User: The target is a RelE/ParE family toxin from a bacterial type II toxin-antitoxin system.

Target sequence: MIRKIISYKENFVSFYRKQNEKIQEKIEYAFDLVRYEKQVPKKFFKYLENTNGIYEIRVITTFKSIRILCFFDKGQLVVLTNCFIKKTQKTPKKEIKLAEKLKKEYLTEKYGGK

Starting binder: DPSGVTYMDVLRAERIARRALRKYGRRGELSSAERRLLREAIRIFRSAKDPRAAAPAIRATYRLVRKYE

Co-folded model of the target and the binder:
């Protein structure tokens, strides 16, 4: 395992539990690519340009396109923030702003008292 | 954390437990004790505030499922 995945707060956990088993399996497949592959295909994992270090895990199913926003803590730890069903070509600015806010909160909680 | 147990591990174990109840329960292969174990594990997974508290239930779920797979 090259990377570890954790979630920050309940945003991803709540979303995941609402998905059916088939979609959960596809999410787990994408997570296994992030965990074990040196080079994750951009179809599954990409940096969002013009953001403060926000990456997107991409899960495309027959019925919906799922996006899971995340960031790196110390290069090998992938921290999940918010996720959504993509309805447009662009990642909504609202979702990026939320992910950046959650990243700041996480880093402040973990490192801000040191 | 050296413990290694995350919410991601809890979610995965919950899915495995639910699938085992459906698959092997439908076939009549699970004992009453085994059904009870899986149902209790799912309750723990859904209510755990600290994922490390779910570790025994995760291990018990995998041990049970291994018997059938």
């Amino acid at each position: 395992m090259i990377r570890k995945i954790i979630s920050y707060k309940e945003n991803f956990v709540s979303f995941y539990r609402k998905q059916n088993e088939k979609i959960q399996e596809k999410i787990e497949y994408a997570f296994d690519l992030v965990r074990y592959e040196k080079q994750v295909p951009k179809k599954f994992f990409k940096y969002l340009e013009n953001t403060n270090g926000i990456y997107e895990i991409r899960v495309i199913t027959t019925f919906k396109s799922i996006r899971i926003l995340c960031f790196f803590d110390k290069g090998q730890l992938v921290v999940l923030t918010n996720c959504f069903i993509k309805k447009t070509q662009k990642t909504p600015k609202k979702e990026i702003k939320l992910a950046e806010k959650l990243k700041k909160e996480y880093l402040t909680e973990k490192y801000g008292g040191k | 954390d050296p413990s290694g147990v995350t919410y991601m591990d809890v979610l995965r174990a919950e899915r495995i437990a639910r699938r085992a109840l459906r698959k092997y329960g439908r076939r009549g292969e699970l004992s009453s004790a085994e059904r009870r174990l899986l149902r209790e594990a799912i309750r723990i997974f859904r209510s755990a505030k600290d994922p490390r508290a779910a570790a025994p239930a995760i291990r018990a779920t995998y041990r049970l499922v291994r018997k059938y797979e």

All structures and outcomes here are computed predictions, with no binding measurements behind them. How does the binder change M8W fare?

Advisor: Predicted affinity is lower than for the start. The binder's M8, in helix 1, nestles against the target's hydrophobic I5, I6, F12, F31 and L80. With tryptophan, the binder cannot be placed reliably, possibly because the ring is too bulky for this patch.

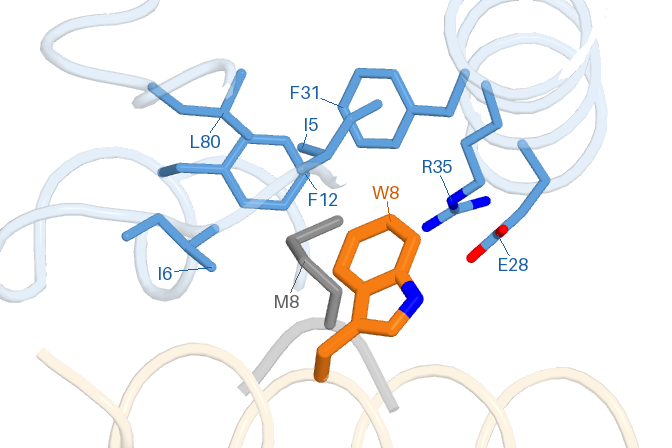
M8W near target I5, I6, F12, F31 and L80, with the old side chain gray, the new one orange and target residues blue. Here and below, any dashes link polar atoms that lie close in one sampled model; some don't hold up in repeat predictions, and the text doesn't count them.

User: What about L11Y, a turn along that helix?

Advisor: The calculation disfavors it. L11 lies against target F12, V13, Y16 and R17, whereas the tyrosine candidate has no dependable binding position. A larger ring with a polar tip may fit poorly there.

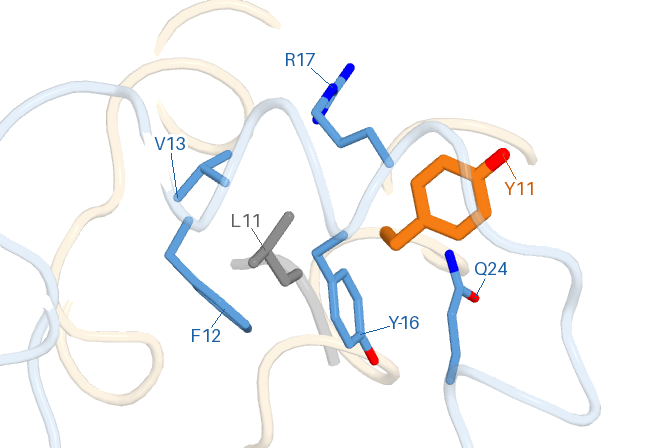
L11Y beside target F12, V13, Y16 and R17.

User: And R15I?

Advisor: This candidate has lower predicted affinity. R15, also in helix 1, touches target Q24 and forms a salt bridge with target E25. Short, uncharged isoleucine cannot supply that bridge, which may contribute, although its modelled complex is too uncertain to read.

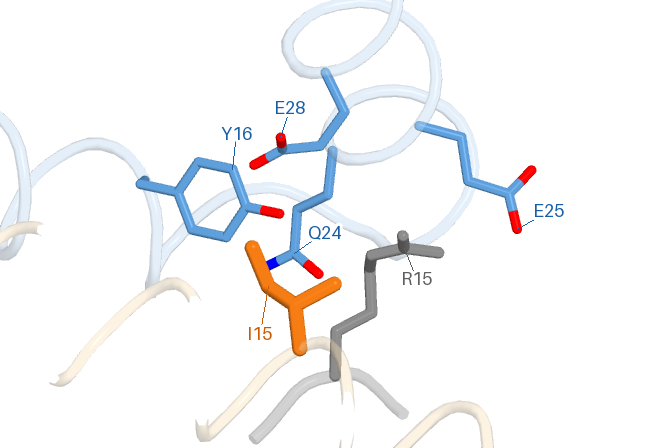
R15I with target Q24, E25 and E28.

User: What does L11R do?

Advisor: It is disfavored by the calculation, and no clear bound arrangement emerges. Arginine would bring charge into leucine's largely hydrophobic site, next to the target's positive R17, a likely mismatch.

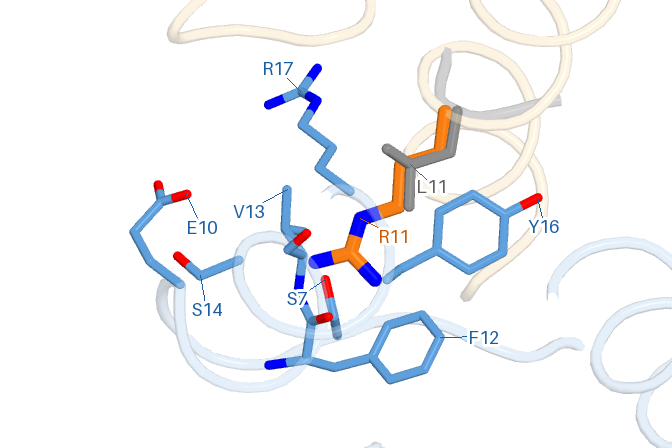
L11R laid onto the earlier design's pose, near target F12, V13, Y16 and R17.

User: How does M8G compare?

Advisor: Predicted affinity falls. Glycine has no side chain to cover the target patch around I5 and F31, and it tends to loosen helices. Either could matter, but the binder's placement is unresolved.

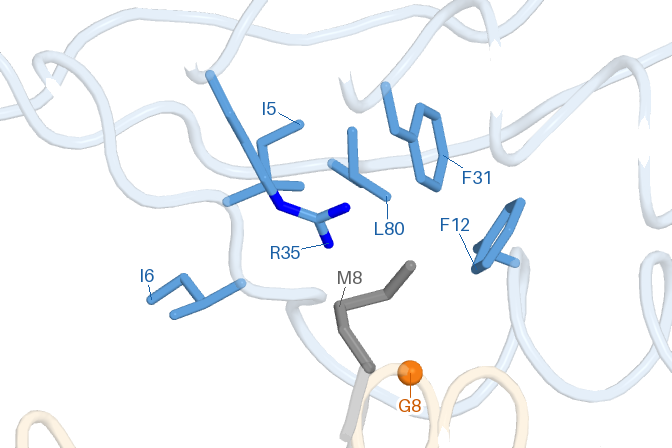
M8G facing target I5, I6, F12, F31 and L80.

User: What happens in helix 2 with R46W?

Advisor: Predicted affinity is about the same, so the start remains the running best. The binder's R46 sits near the like charge of target R17. Tryptophan removes that pairing and rests against R17, with no evident net benefit.

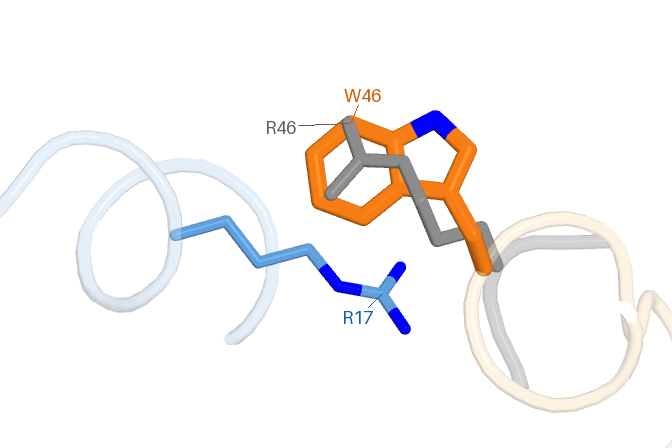
R46W next to target R17.

User: And R46I at the same position?

Advisor: The calculation has no real preference. Isoleucine also removes the charge near target R17, though this candidate's contacts are uncertain. Together, the two changes suggest that this repulsion costs little.

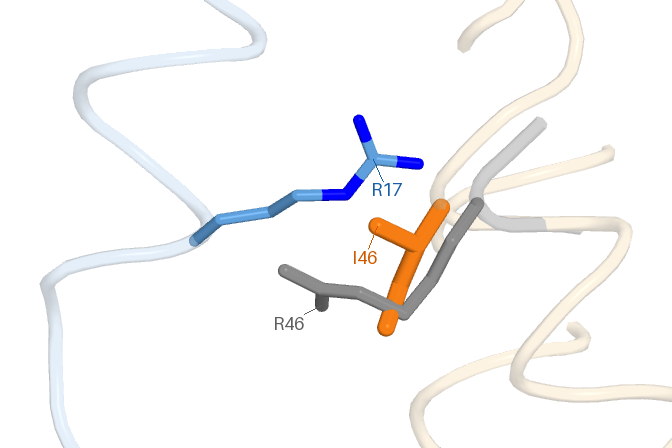
R46I alongside target R17.

User: What is the effect of L11P?

Advisor: It lowers predicted affinity, and the start stays in place. No trustworthy complex is predicted. Proline lacks the backbone hydrogen a helix needs, so it may distort helix 1 while giving up leucine's packing against target F12, V13 and Y16.

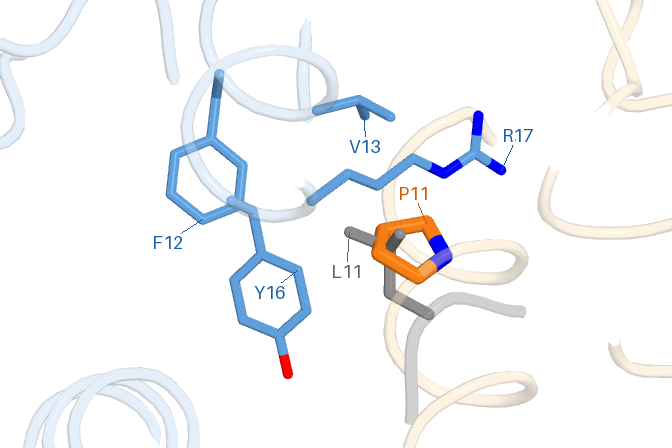
L11P near target F12, V13, Y16 and R17.

User: How about Y7Q?

Advisor: The calculation strongly favors it, and this candidate becomes the running best. Position 7, in helix 1, touches target V13 with either side chain. The new contacts lie farther along: binder R12, R15 and R19 now rest against target E28, E25 and E21, respectively. Removing the bulky ring may let the whole helix settle more closely.

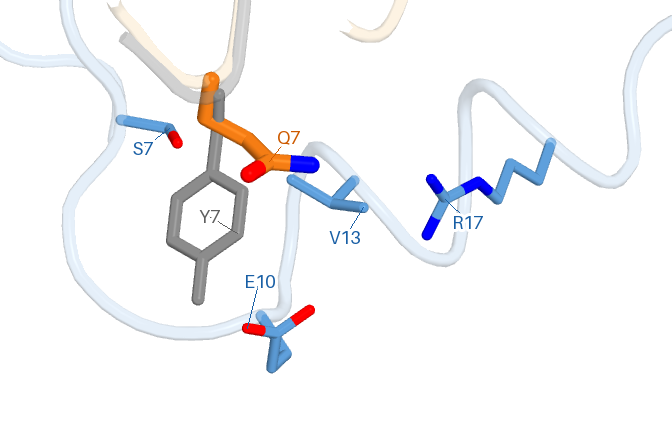
Y7Q among target S7, E10, V13 and R17.

User: With Q7 carried forward, what does R12N do?

Advisor: Predicted affinity is essentially unchanged, so R12 stays. In helix 1, it forms salt bridges with target E28 and D32 but also lies near the target's positive R35. Asparagine keeps only the packing against E28, and binder R15 loses its bridge to target E25. Relief from repulsion may offset those losses.

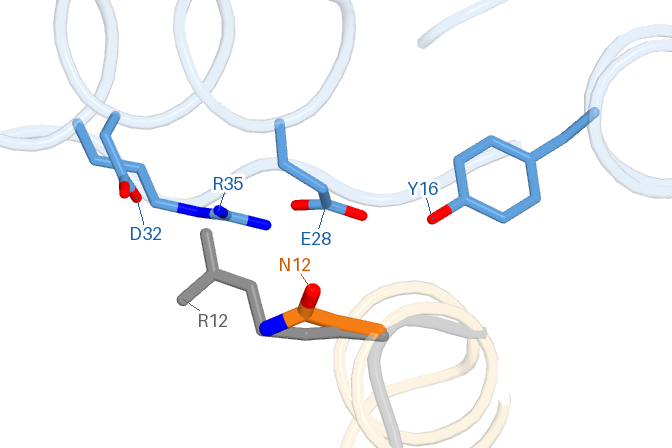
R12N with target E28, D32 and R35.

User: And R22H?

Advisor: It is neither favored nor disfavored, and is not kept. R22, late in helix 1, pairs with target E21, while histidine makes no lasting contact. That salt bridge appears dispensable.

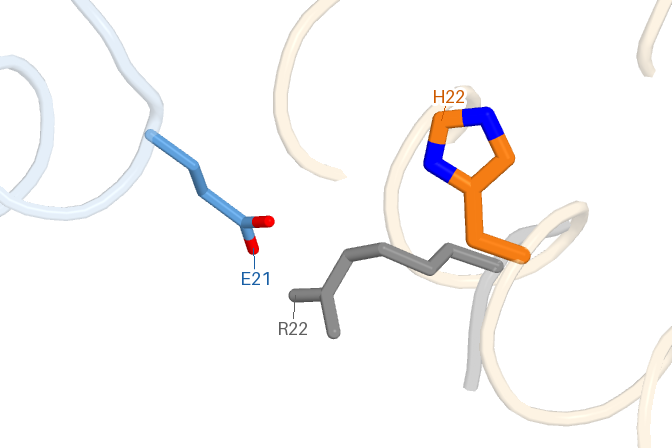
R22H near target E21.

User: What comes of L11M?

Advisor: Predicted affinity is far lower than for the running best. Methionine still meets target F12, V13 and Y16, but loses target R17, and binder Q7 parts from target V13. The site seems to need leucine's branched shape as well as its hydrophobicity.

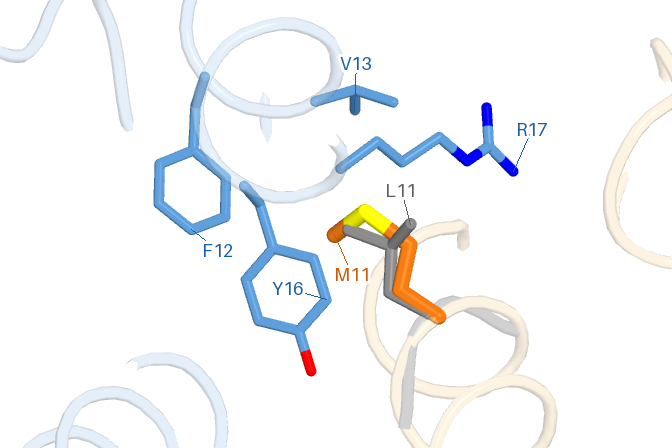
L11M against target F12, V13, Y16 and R17.

User: How does R18E fare?

Advisor: The calculation disfavors it. Neither side chain at this helix 1 position holds a steady target contact, yet binder R12 stops packing against target E28, and binder R15 loses its packing and salt bridge with target E25. The effect may be indirect, with added negative charge unwelcome near the target's acidic face.

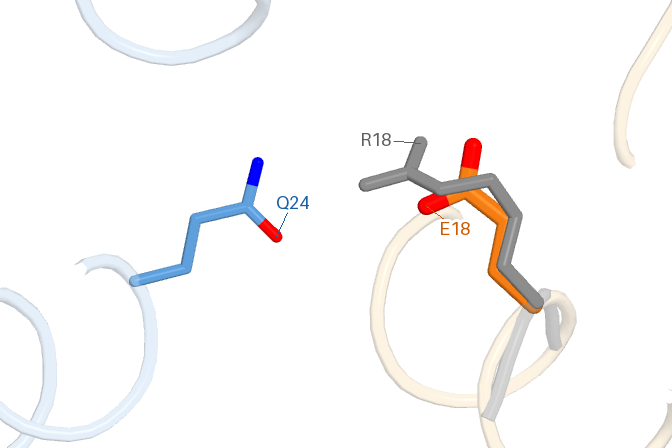
R18E with target Q24.

User: What about R15K?

Advisor: Predicted affinity drops. In the running best, R15 touches target E21, Q24 and E25, with a salt bridge to E25. Lysine still touches Q24 and E25 but loses the bridge and the E21 contact. Charge alone seems insufficient without arginine's reach and broad hydrogen-bonding tip.

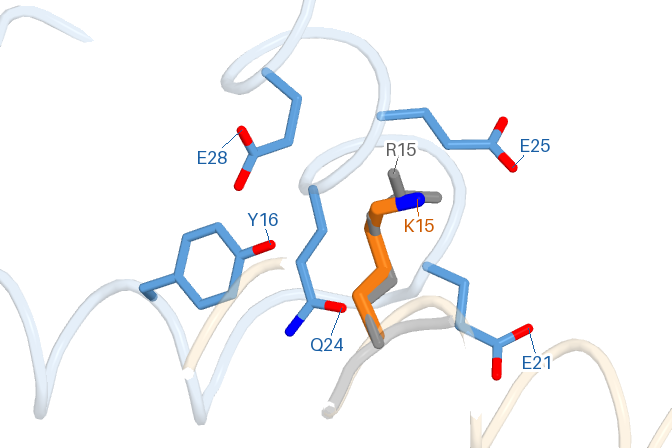
R15K facing target E21, Q24, E25 and E28.

User: And R12T?

Advisor: This change is disfavored by the calculation. Threonine trades the salt bridges to target E28 and D32 for a hydrogen bond to E28. Asparagine loses those bridges at no clear cost, so the cause may instead be lost packing against E28, or threonine's branching close to the backbone.

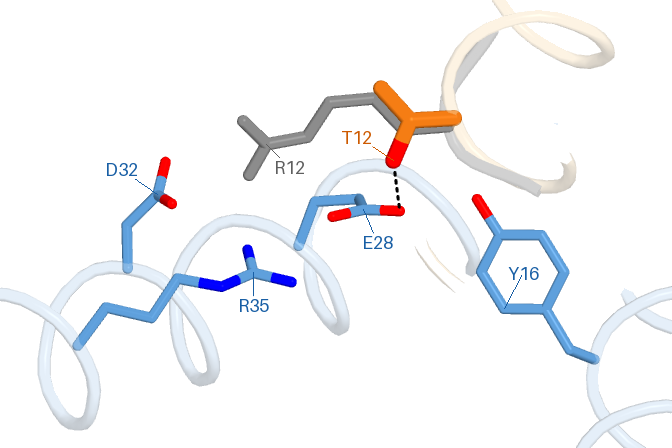
R12T beside target E28, D32 and R35.

User: What does K49R do?

Advisor: It leaves predicted affinity about level, and K49 stays. This binder loop position has no persistent target contact with either residue, and the charge is preserved.

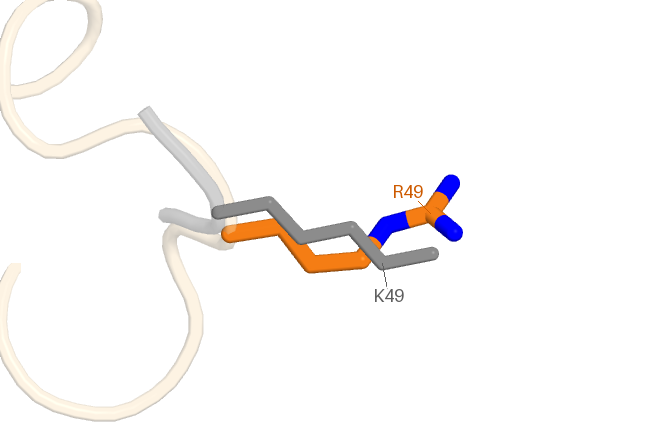
K49R, with no target residue close enough to be drawn.

User: How does E14P compare?

Advisor: The calculation strongly disfavors it. The binder's E14 forms a salt bridge with target R17, while the proline candidate cannot be positioned with confidence. Proline removes the charge and probably disrupts the middle of helix 1, and these effects cannot be separated here.

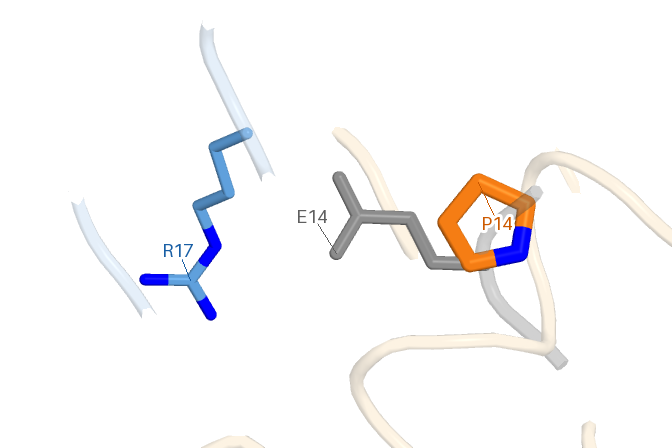
E14P next to target R17.

User: What happens with Q7I?

Advisor: Predicted affinity is higher, making this the running best. Isoleucine keeps the contact with target V13 and plausibly suits that nonpolar partner better. Binder D9 and R15 gain salt bridges to target R35 and E28, respectively, and binder L11 gains a backbone hydrogen bond to target Y16. Binder T6 no longer leans on target I6.

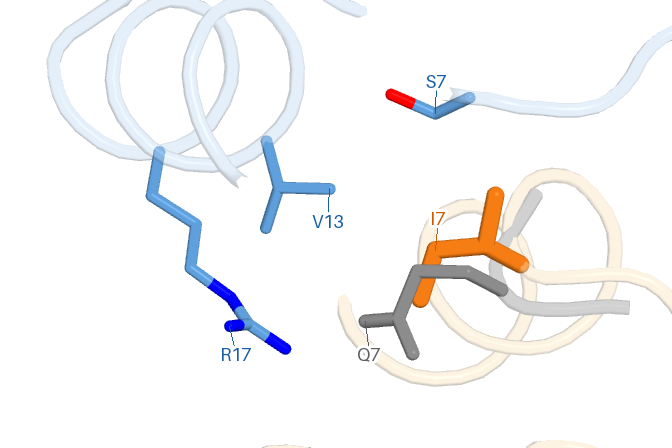
Q7I near target S7, V13 and R17.

User: With I7 in place, what about M8V?

Advisor: It is favored by the calculation and becomes the running best. Valine keeps contact with target I5 and F31, gives up F12 and L80, and adds R35. Binder T6 now hydrogen bonds to the backbone of target I5, and binder I7 reaches target I6. A compact hydrophobic side chain may let the binder approach the target's strand while retaining packing that glycine cannot offer.

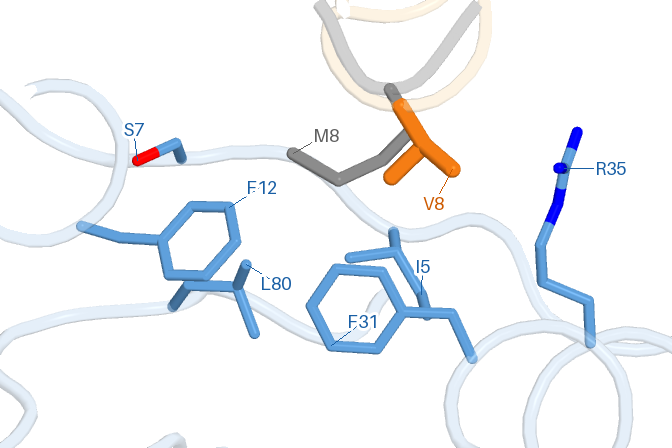
M8V among target I5, F12, F31, R35 and L80.

User: Which candidate is best overall?

Advisor: The one carrying Y7I/M8V, whose predicted affinity is far higher than the start's and whose interface is modelled with confidence.

Its sequence: DPSGVTIVDVLRAERIARRALRKYGRRGELSSAERRLLREAIRIFRSAKDPRAAAPAIRATYRLVRKYE

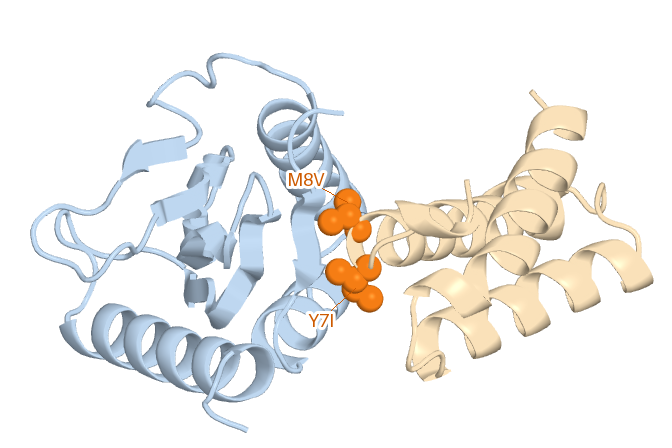
The whole final complex, with the target pale blue, the binder pale orange and the Y7I/M8V side chains as orange spheres.

User: What does this target want from a binder?

Advisor: The predictions favor an unbroken helix with a closely fitting hydrophobic patch. Isoleucine at binder position 7 meets target I6, S7 and V13, valine at 8 meets target I5, F31 and R35, and leucine at 11 meets target F12, V13 and Y16.

Around that patch, they favor complementary charges, particularly arginine at 15 facing target E21, E25 and E28. Binder D9, E14 and R19 pair with target R35, R17 and E21, respectively, though no candidate isolates the worth of those bridges. Binder position 12 accepts arginine or asparagine, and 22, 46 and 49 tolerate the changes tried.

The predictions argue against large aromatic rings at 7 or 8, glycine at 8, threonine at 12, glutamate at 18, proline within helix 1, and every replacement tried for L11 or R15.